# Variants of a minibinder against phosphatase nudJ

A loop tyrosine followed by two glycines is the most distinctive residue of this site on phosphatase nudJ from Bacilli. It offers a binder a broad aromatic ring, while the glycines leave the neighboring backbone open to close packing and hydrogen bonds. Nearby strands present a mix of nonpolar and charged side chains.

Target sequence: MGKERGKVWLGAAGIVMNGNGEWLVVKKTYGGLKGKWSFPAGFVEPGERADEAAIREVAEETGIRTELSGMAGFRTGVLKGEISDNMALFLLRPLSDSQPVIPQEREIAEARWMTPHELSDSPDSSLLIHEIAGEAVDGGLPEVRGAWPGDIFGYTSYKFFFRKGGAGPDF

Starting design, a helical minibinder of 66 residues: MEKMEFNEFLDRLLDYFVENGADKEKAERFLLEDFIYDYESYLSDGGFTFDELKEELLDFFLKHVQ

Predicted structure:
């Protein structure tokens, strides 16, 4: 009973980009992310898709309501040979650029819109942010429209992210 | 000063939490959400010592999570 989650983990992070090309970033009130810029993130919960977890975490930590734009990336690694540590990164857009940022008081010390350039230059940025802040982030892997595995499998919710074809087609 | 290995670091944090009244399942969930950054800070010059980190994390957990 109480079977381990410690061998394989799935988190979801939200890269929220507004109309000015700024990313939404947070600093925690506690622990190793105290004083460090990071993306809103957390574990995927039972009963939700990974993209829903990213949207939920952004709203919980910052008050910003978002919609899914695409899948930005997937970070995977093995911690000390023991833990498969995985993070799905989703591109999100705010539902409106006029929403106030309201840090969740207990967990988030500060939440701000910052450009990737500002984040790249900051010594306070987390490792993940330094890895990607110097890059232009395109639309990522789009959701495949109409993807459905069939009613017999019992899915109540399903999305598939995949880039069809080579270089992105013109729309 | 010699730094704990990853697994020992986690085990000692969990033991400390449980010894101080934390529900084990909730503590595991809390600690593992940001664990990599907690461990990174512990390893860094100018970061948290283990004693500082365990006390700050437990205080937050008992106050706000459990």
């Amino acid at each position: 009973m109480g079977k381990e989650r410690g061998k394989v983990w799935l988190g979801a992070a939200g890269i929220v980009m507004n109309g000015n090309g700024e990313w939404l970033v947070v600093k925690k009130t506690y622990g190793g992310l105290k004083g460090k810029w990071s993306f809103p993130a957390g574990f995927v919960e039972p009963g939700e898709r990974a993209d829903e977890a990213a949207i939920r975490e952004v709203a919980e930590e910052t008050g910003i309501r978002t919609e899914l734009s695409g899948m930005a990336g997937f970070r995977t690694g093995v911690l000390k040979g023991e833990i498969s540590d995985n993070m799905a990164l989703f591109l999100l857009r705010p539902l409106s650029d006029s929403q106030p940022v309201i840090p969740q008081e207990r967990e988030i010390a500060e939440a701000r819109w910052m450009t990737p350039h500002e984040l790249s230059d900051s010594p306070d940025s987390s490792l993940l942010i330094h890895e990607i802040a110097g890059e232009a982030v395109d639309g990522g892997l789009p959701e495949v429209r109409g993807a459905w595995p069939g009613d017999i499998f019992g899915y109540t919710s399903y999305k598939f992210f995949f880039r069809k074809g080579g270089a992105g087609p013109d729309f | 000063m010699e730094k704990m290995e990853f697994n020992e670091f986690l085990d000692r944090l969990l033991d400390y939490f449980v010894e101080n009244g934390a529900d084990k399942e909730k503590a595991e969930r809390f600690l593992l959400e940001d664990f990599i950054y907690d461990y990174e800070s512990y390893l860094s010059d100018g970061g948290f010592t283990f004693d500082e980190l365990k006390e700050e994390l437990l205080d937050f957990f008992l106050k706000h999570v459990q």

All structures and changes in binding described here come from computation, not experiment. Each candidate is made from the best design so far, called the incumbent, and compared with it. Mutations are always in the binder.

## 1. E5I

E5 lies in a loop just ahead of helix 1 and has no lasting contact with the target. Its mutation to isoleucine is computed to be highly unfavorable, and the starting design remains the incumbent. The candidate cannot be placed reliably on the target, a result the contacts do not explain.

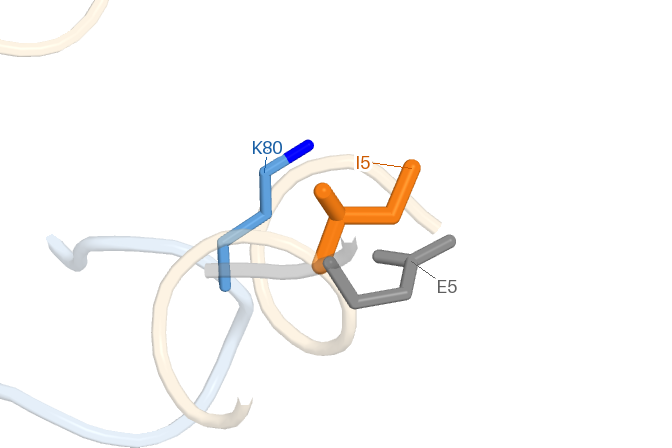
E5I near target K80, with the old side chain in gray, the new one in orange and the target in blue. Dashes in these pictures mark polar contacts in a single prediction; the discussion ignores those that don't recur across predictions.

## 2. N7M and H64N

N7, in helix 1, makes no consistent contact, while H64, in helix 4, rests against target R106. With methionine and asparagine in their respective places, the candidate is expected to be a much weaker binder and is dropped. No dependable model of the complex emerges. Losing the ring beside the arginine may contribute, but the two mutations cannot be separated.

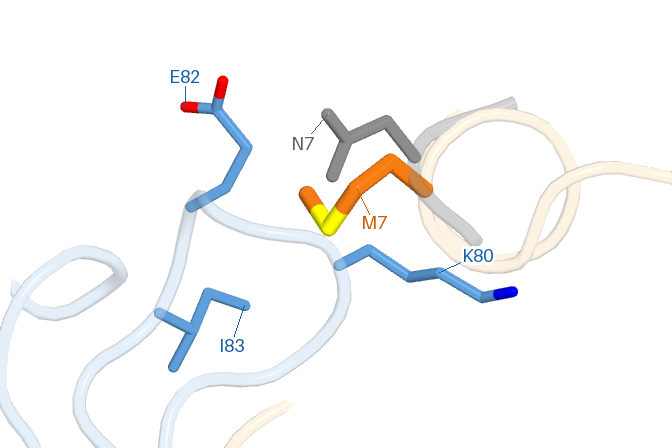
N7M with target K80, E82 and I83.

## 3. E33F and F48M

Both mutations fall in binder loops, where E33 lies against target F43 and F48 against target G31. The pair is computed to be favorable, and this candidate becomes the incumbent.

F33 keeps the contact with target F43 and extends to target A41, G42 and M87. M48 only grazes target G31 and K34. Elsewhere, binder L32 gains contact with target L79, and binder F60 loses contact with target R106. A phenyl ring plausibly suits this largely nonpolar patch better than a carboxylate, which is costly to remove from water, although M48 may share the credit.

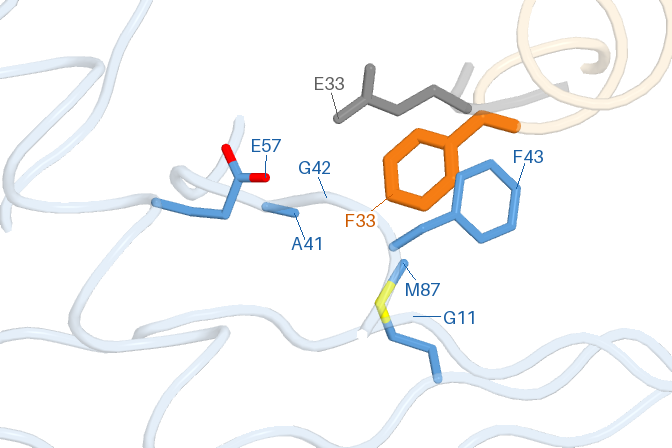
E33F among target G11, A41, G42, F43, E57 and M87.

## 4. F35W and L57I

F35 in helix 3, which touches target L79, becomes tryptophan, and L57 in helix 4, which touches target Y30, becomes isoleucine. A far weaker binder is expected, so neither mutation is kept. The binding mode is uncertain. The larger ring may crowd its neighbors, or the β-branched isoleucine may fit the helix poorly.

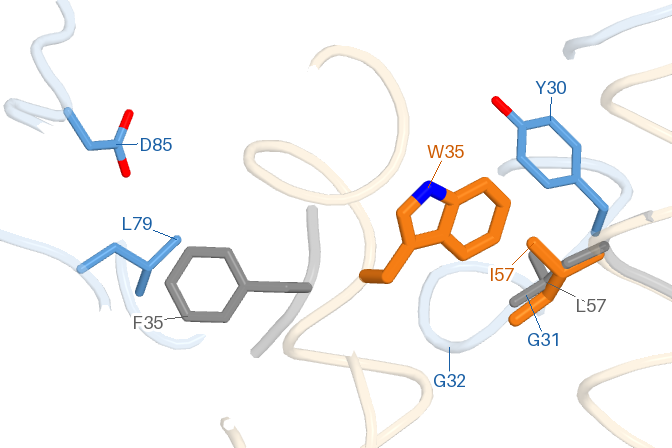
F35W and L57I with target Y30, G31, G32, L79 and D85.

## 5. D38S

D38, in helix 3, forms a hydrogen bond to the backbone of target G32. Shortening it to serine is computed to be strongly unfavorable, and the incumbent stands. The new contacts cannot be assigned with confidence. Serine can also form hydrogen bonds, but it probably lacks the reach or the charge that lets aspartate engage this exposed backbone.

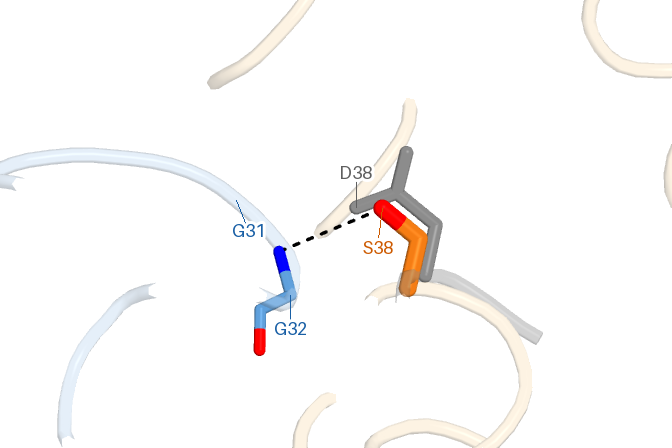
D38S beside target G31 and G32.

## 6. F60E

Glutamate replaces F60, a helix 4 residue that sits against target Y30 and E107. The candidate is expected to be a much weaker binder and is set aside. It finds no well-defined position on the target. The mutation removes a ring from beside the tyrosine and brings a negative charge toward target E107, and either effect could account for the loss.

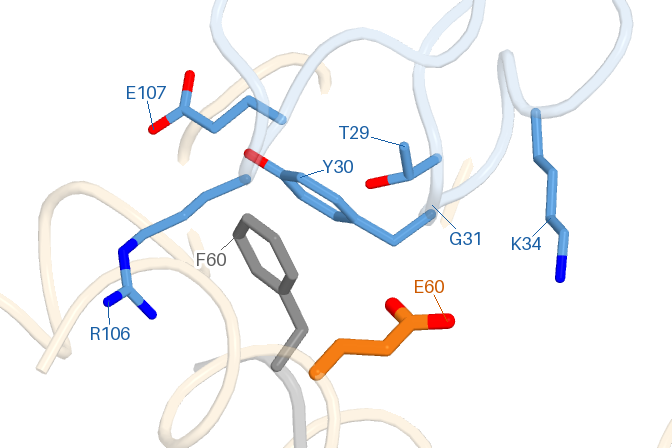
F60E with target Y30, R106, E107 and neighboring residues.

## 7. F30I

Binder F30, in helix 2, meets target Y30 (the shared number is a coincidence). Isoleucine here is computed to be very unfavorable, so phenylalanine stays. No trustworthy complex is obtained. Because isoleucine is also nonpolar, the result suggests that the size or flat shape of the ring matters, either against the tyrosine or within the binder's fold.

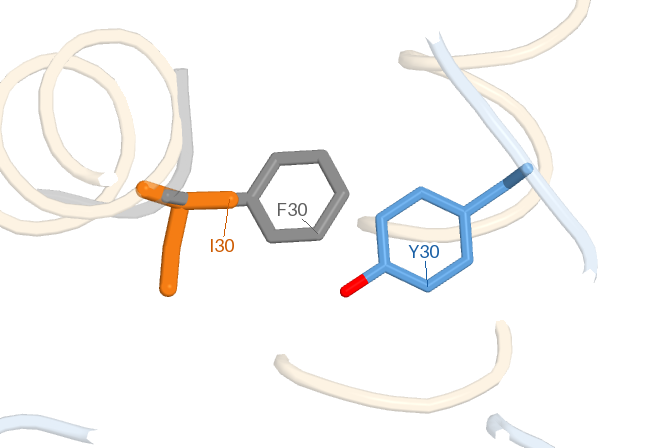
Binder F30I next to target Y30.

## 8. N7Q and L53F

In the incumbent, N7 of helix 1 brushes target K80, and L53 of helix 4 lies against target G31. Enlarging them to glutamine and phenylalanine is expected to give a far weaker binder, and both mutations are discarded. The candidate's placement is unresolved. A rigid ring may be too bulky so close to the target backbone, though an effect of Q7 cannot be excluded.

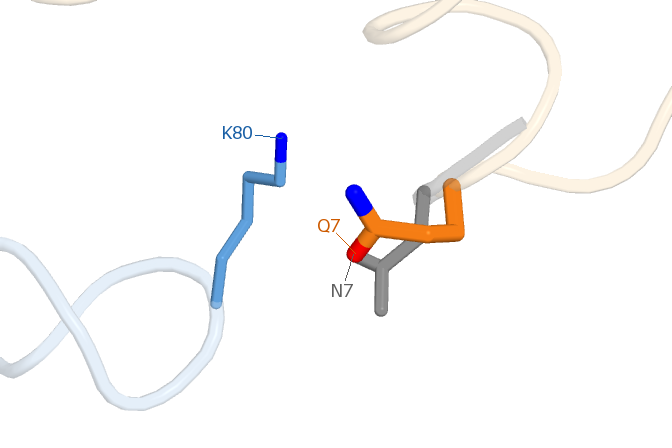
N7Q near target K80.

## 9. R29Y

R29, in helix 2, lies along target W9 and F43 and forms a salt bridge with target E45. Its mutation to tyrosine is computed to be unfavorable and is not carried forward.

Y29 retains target F43 and reaches target R5, but the salt bridge and the contact with target W9 disappear. Binder F35 also loses contact with target L79. Arginine probably fits better because it can both pack against aromatic rings and pair with an acid.

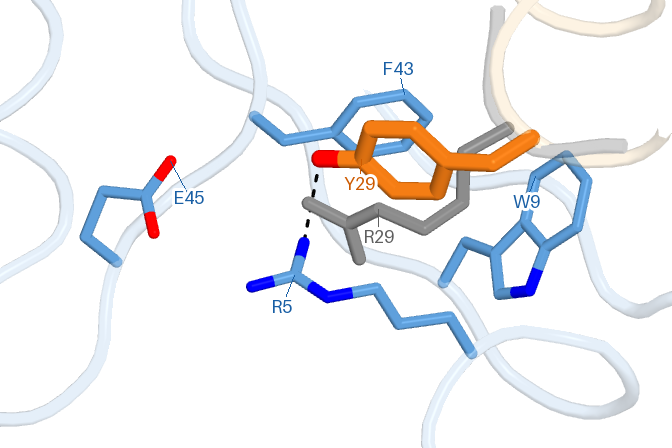
R29Y with target R5, W9, F43 and E45.

## 10. I36W and E56L

Tryptophan replaces I36 of helix 3, which just reaches target L127, and leucine replaces E56 of helix 4. E56 touches target Y30, hydrogen-bonds to the backbone of target G31 and forms a salt bridge with target K34. Together the mutations are computed to be highly unfavorable, leaving the incumbent in place. The model gives no reliable interface. Leucine can make neither polar interaction, a likely cost to which the bulk of W36 may add.

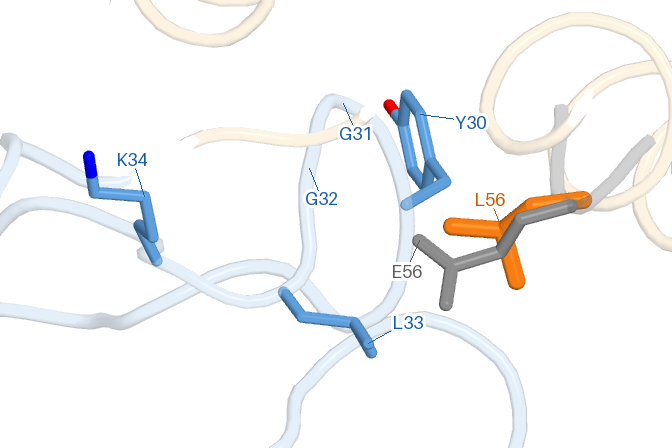
E56L beside the target loop from Y30 to K34.

## 11. R29W and F60Y

This candidate puts tryptophan at R29, which contacts target W9, F43 and E45, and tyrosine at F60, which contacts target Y30 and E107. It is expected to be a much weaker binder and is rejected. Its bound arrangement is uncertain. Like tyrosine at position 29, tryptophan cannot form the salt bridge, and the added hydroxyl at position 60 may be hard to accommodate. Their separate costs are unknown.

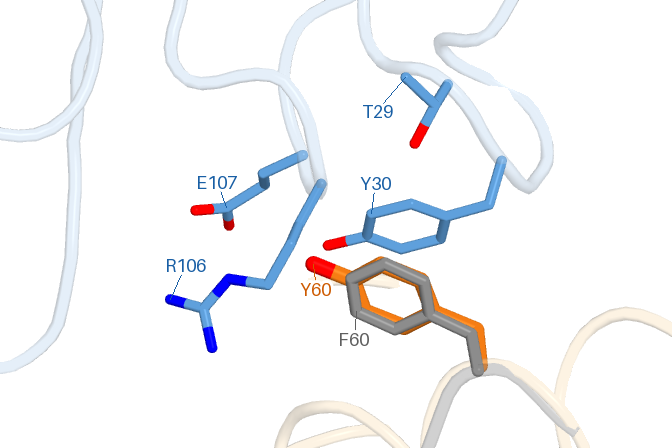
F60Y with target T29, Y30, R106 and E107.

## 12. D11E and D34G

D11, in helix 1, forms a salt bridge with target K80, while the loop residue D34 forms one with target K28 and also touches target L33. Changing them to glutamate and glycine is computed to be strongly unfavorable, so both aspartates remain. No convincing complex results. D11E preserves the charge, whereas D34G removes a side chain and may loosen the loop, making it the likelier, though unproven, cause.

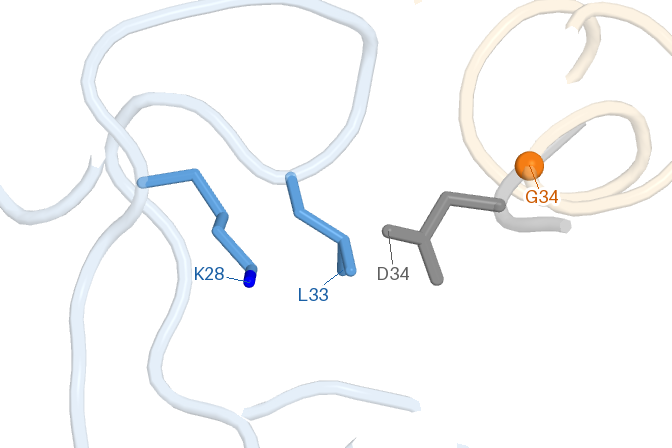
D34G with target K28 and L33.

## 13. D34P and E56M

Proline takes the place of D34, the partner of target K28 and L33, and methionine that of E56, the partner of target Y30, G31 and K34. The result is expected to be a far weaker binder, and the incumbent is unchanged. The new contacts are unresolved. Two carboxylates facing lysines are lost at once, and proline restricts the loop backbone, so several causes are possible.

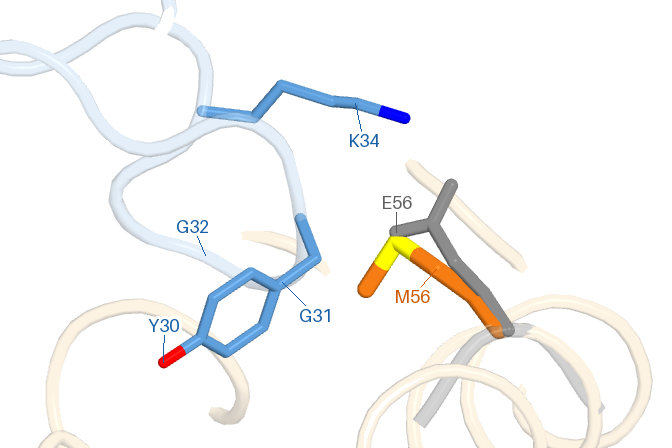
E56M with target Y30, G31, G32 and K34.

## 14. L10F and E56D

L10, in helix 1, has no persistent target contact and becomes phenylalanine. E56, which engages target Y30, G31 and K34, is shortened to aspartate. This candidate is expected to be a stronger binder and takes over as the incumbent.

D56 preserves the packing, the backbone hydrogen bond and the salt bridge, while F10 lightly touches target K80. Binder N7 now settles against target K80, and binder L57 against target G31. Alongside the leucine and methionine candidates, this suggests that position 56 prefers a carboxylate. The shorter one may draw helix 4 closer to the target loop, but the gain could also come from F10.

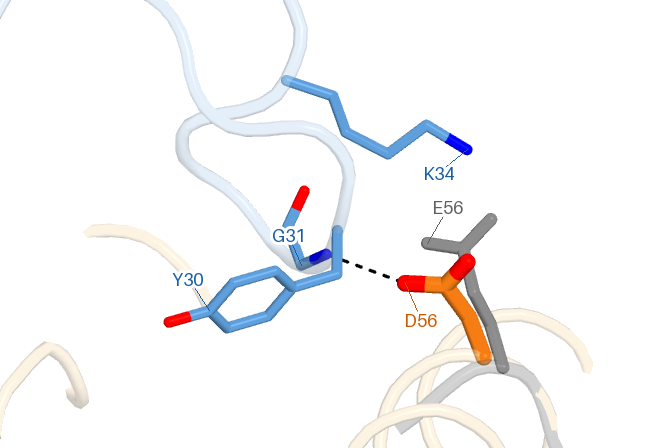
E56D with target Y30, G31 and K34.

## 15. H64Y

H64, near the end of helix 4, rests on target R106. Tyrosine in its place is computed to be roughly neutral, and the incumbent keeps histidine. Y64 lies against the same arginine, so either ring seems able to supply this contact.

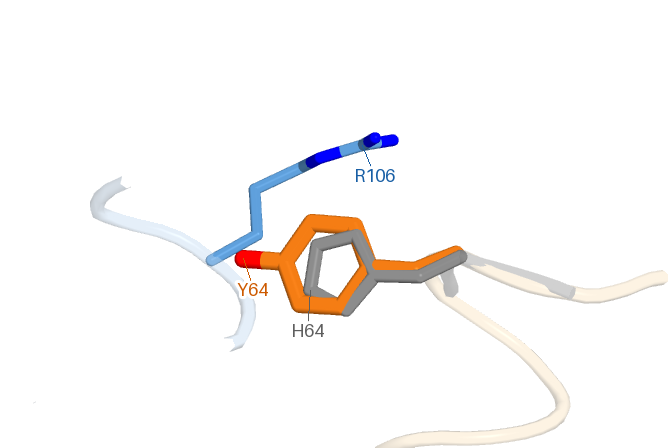
H64Y beside target R106.

## 16. L53N and H64D

Two helix 4 residues change: L53, which touches target G31, to asparagine, and H64, which touches target R106, to aspartate. The combination is computed to be unfavorable and is not retained.

D64 stays against target R106 and adds a salt bridge to it. However, N53 makes no stable contact, and binder L57 also leaves target G31, although binder M48 now packs there. The reduced packing of helix 4 on the glycine appears to outweigh any benefit from the new charge pair, but neither mutation is tested alone.

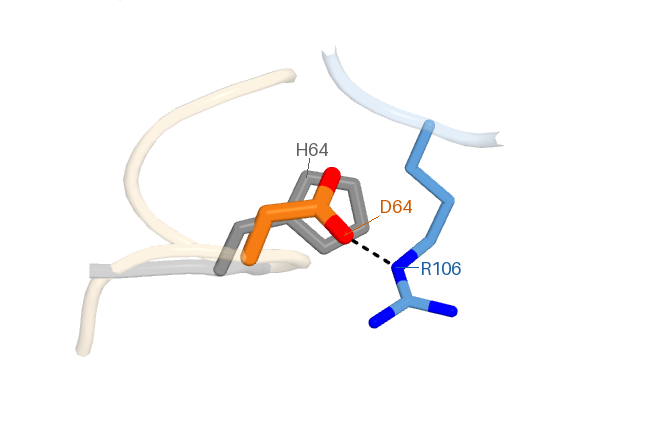
H64D beside target R106.

## 17. L13M and Y37F

Methionine replaces L13, a helix 1 residue without regular target contact. Phenylalanine replaces Y37 of helix 3, which sits among target G32, L33, S126 and L127. Binding is expected to be about the same, and neither mutation is adopted. F37 keeps all of these contacts except target L127, suggesting that the ring does more of the work than the hydroxyl.

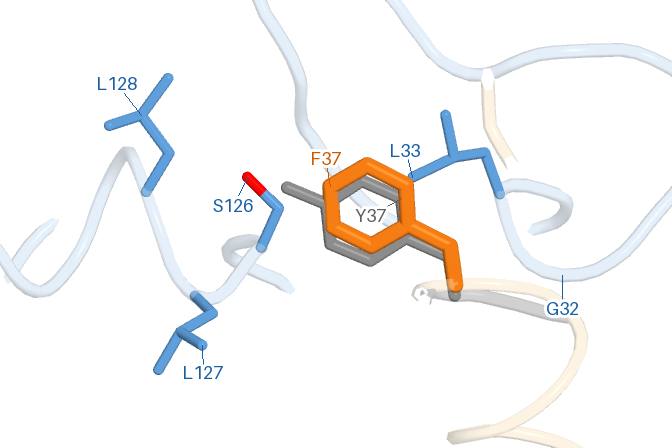
Y37F among target G32, L33, S126, L127 and L128.

## 18. K24E

K24, in helix 2, has no sustained contact with the target. Reversing its charge with glutamate is computed to make little difference, so the incumbent stands. E24 likewise finds no target partner, which probably explains the tolerance.

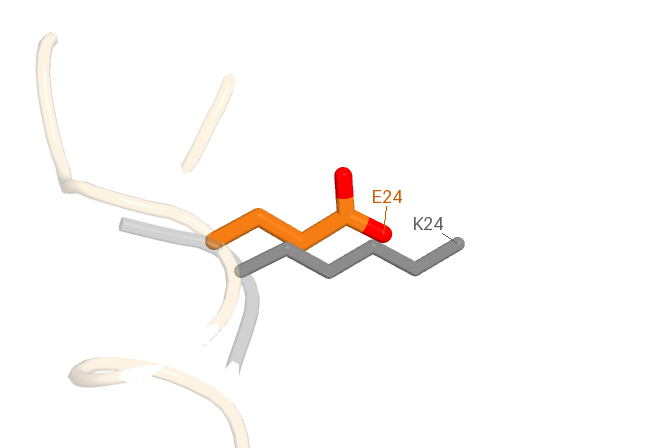
K24E, with no target residue near enough to be drawn.

## 19. L32S

L32, in helix 2, lies against target W9 and I83 in the incumbent. With serine here, the candidate is expected to be a stronger binder and becomes the new incumbent.

S32 makes only glancing contact with target W9, L79, I83 and D85. Binder E28 now packs against target I83, although it also comes near the like charge of target E82, and binder D34 loses its salt bridge with target K28. A smaller side chain may let helix 2 sit more comfortably on the strands, but these mixed changes do not clearly explain the gain.

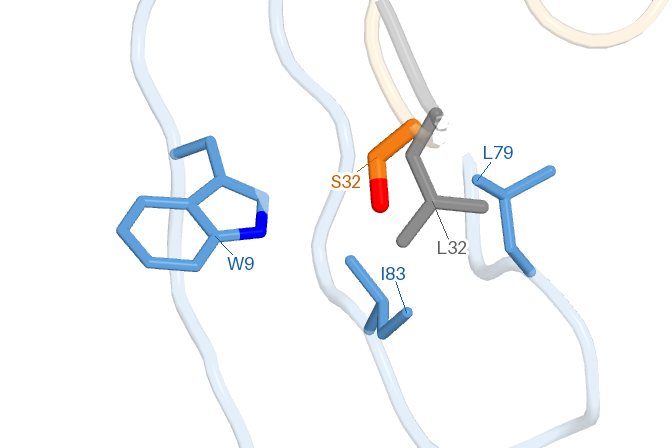
L32S with target W9, L79 and I83.

## The final design and what the target wants

Candidate 19 is the best design overall. It carries L10F, L32S, E33F, F48M and E56D, has a confidently modelled interface, and is expected to be a much stronger binder than the starting design.

Final sequence: MEKMEFNEFFDRLLDYFVENGADKEKAERFLSFDFIYDYESYLSDGGMTFDELKEDLLDFFLKHVQ

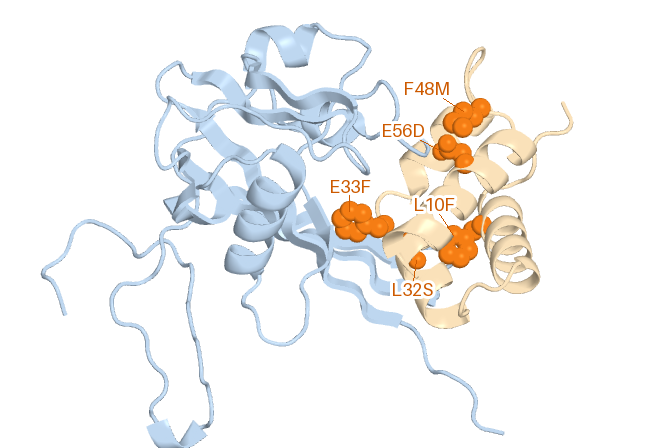
The whole final complex, with the target in pale blue, the binder in pale orange and the side chains that differ from the start as orange spheres.

The predictions favor a binder that surrounds target Y30 with aromatic rings and meets the adjacent backbone with carboxylates. Binder F30 and F60 provide the rings. Binder D38 and D56 hydrogen-bond to target G32 and G31, respectively, and D56 also pairs with target K34. Single mutations support F30, F60 and D38, whereas the evidence for an acid at 56, and for leucines at 53 and 57 against target G31, comes from paired changes.

On the strands, the predictions favor arginine at binder position 29, spanning target W9, F43 and E45, and serine over leucine at 32. Phenylalanine at 33 covers the nonpolar patch around target F43 and M87, although its benefit is not isolated. Binder helix 1 meets target L79 through F6, and target K80 through N7, F10 and D11. Either ring tried appears acceptable at positions 37 and 64, with Y37 also hydrogen-bonding to the backbone of target L127 and L128 in the final model.

By the same predictions, the changes to avoid are removing the rings at 30 and 60, shortening D38 to serine, and trading R29 for an aromatic residue. Nonpolar residues at 56 and glycine or proline at 34 also look risky, although the salt bridge from D34 appears dispensable. A position without target contacts is not necessarily free to vary, since K24E is computed to be about neutral but E5I highly unfavorable.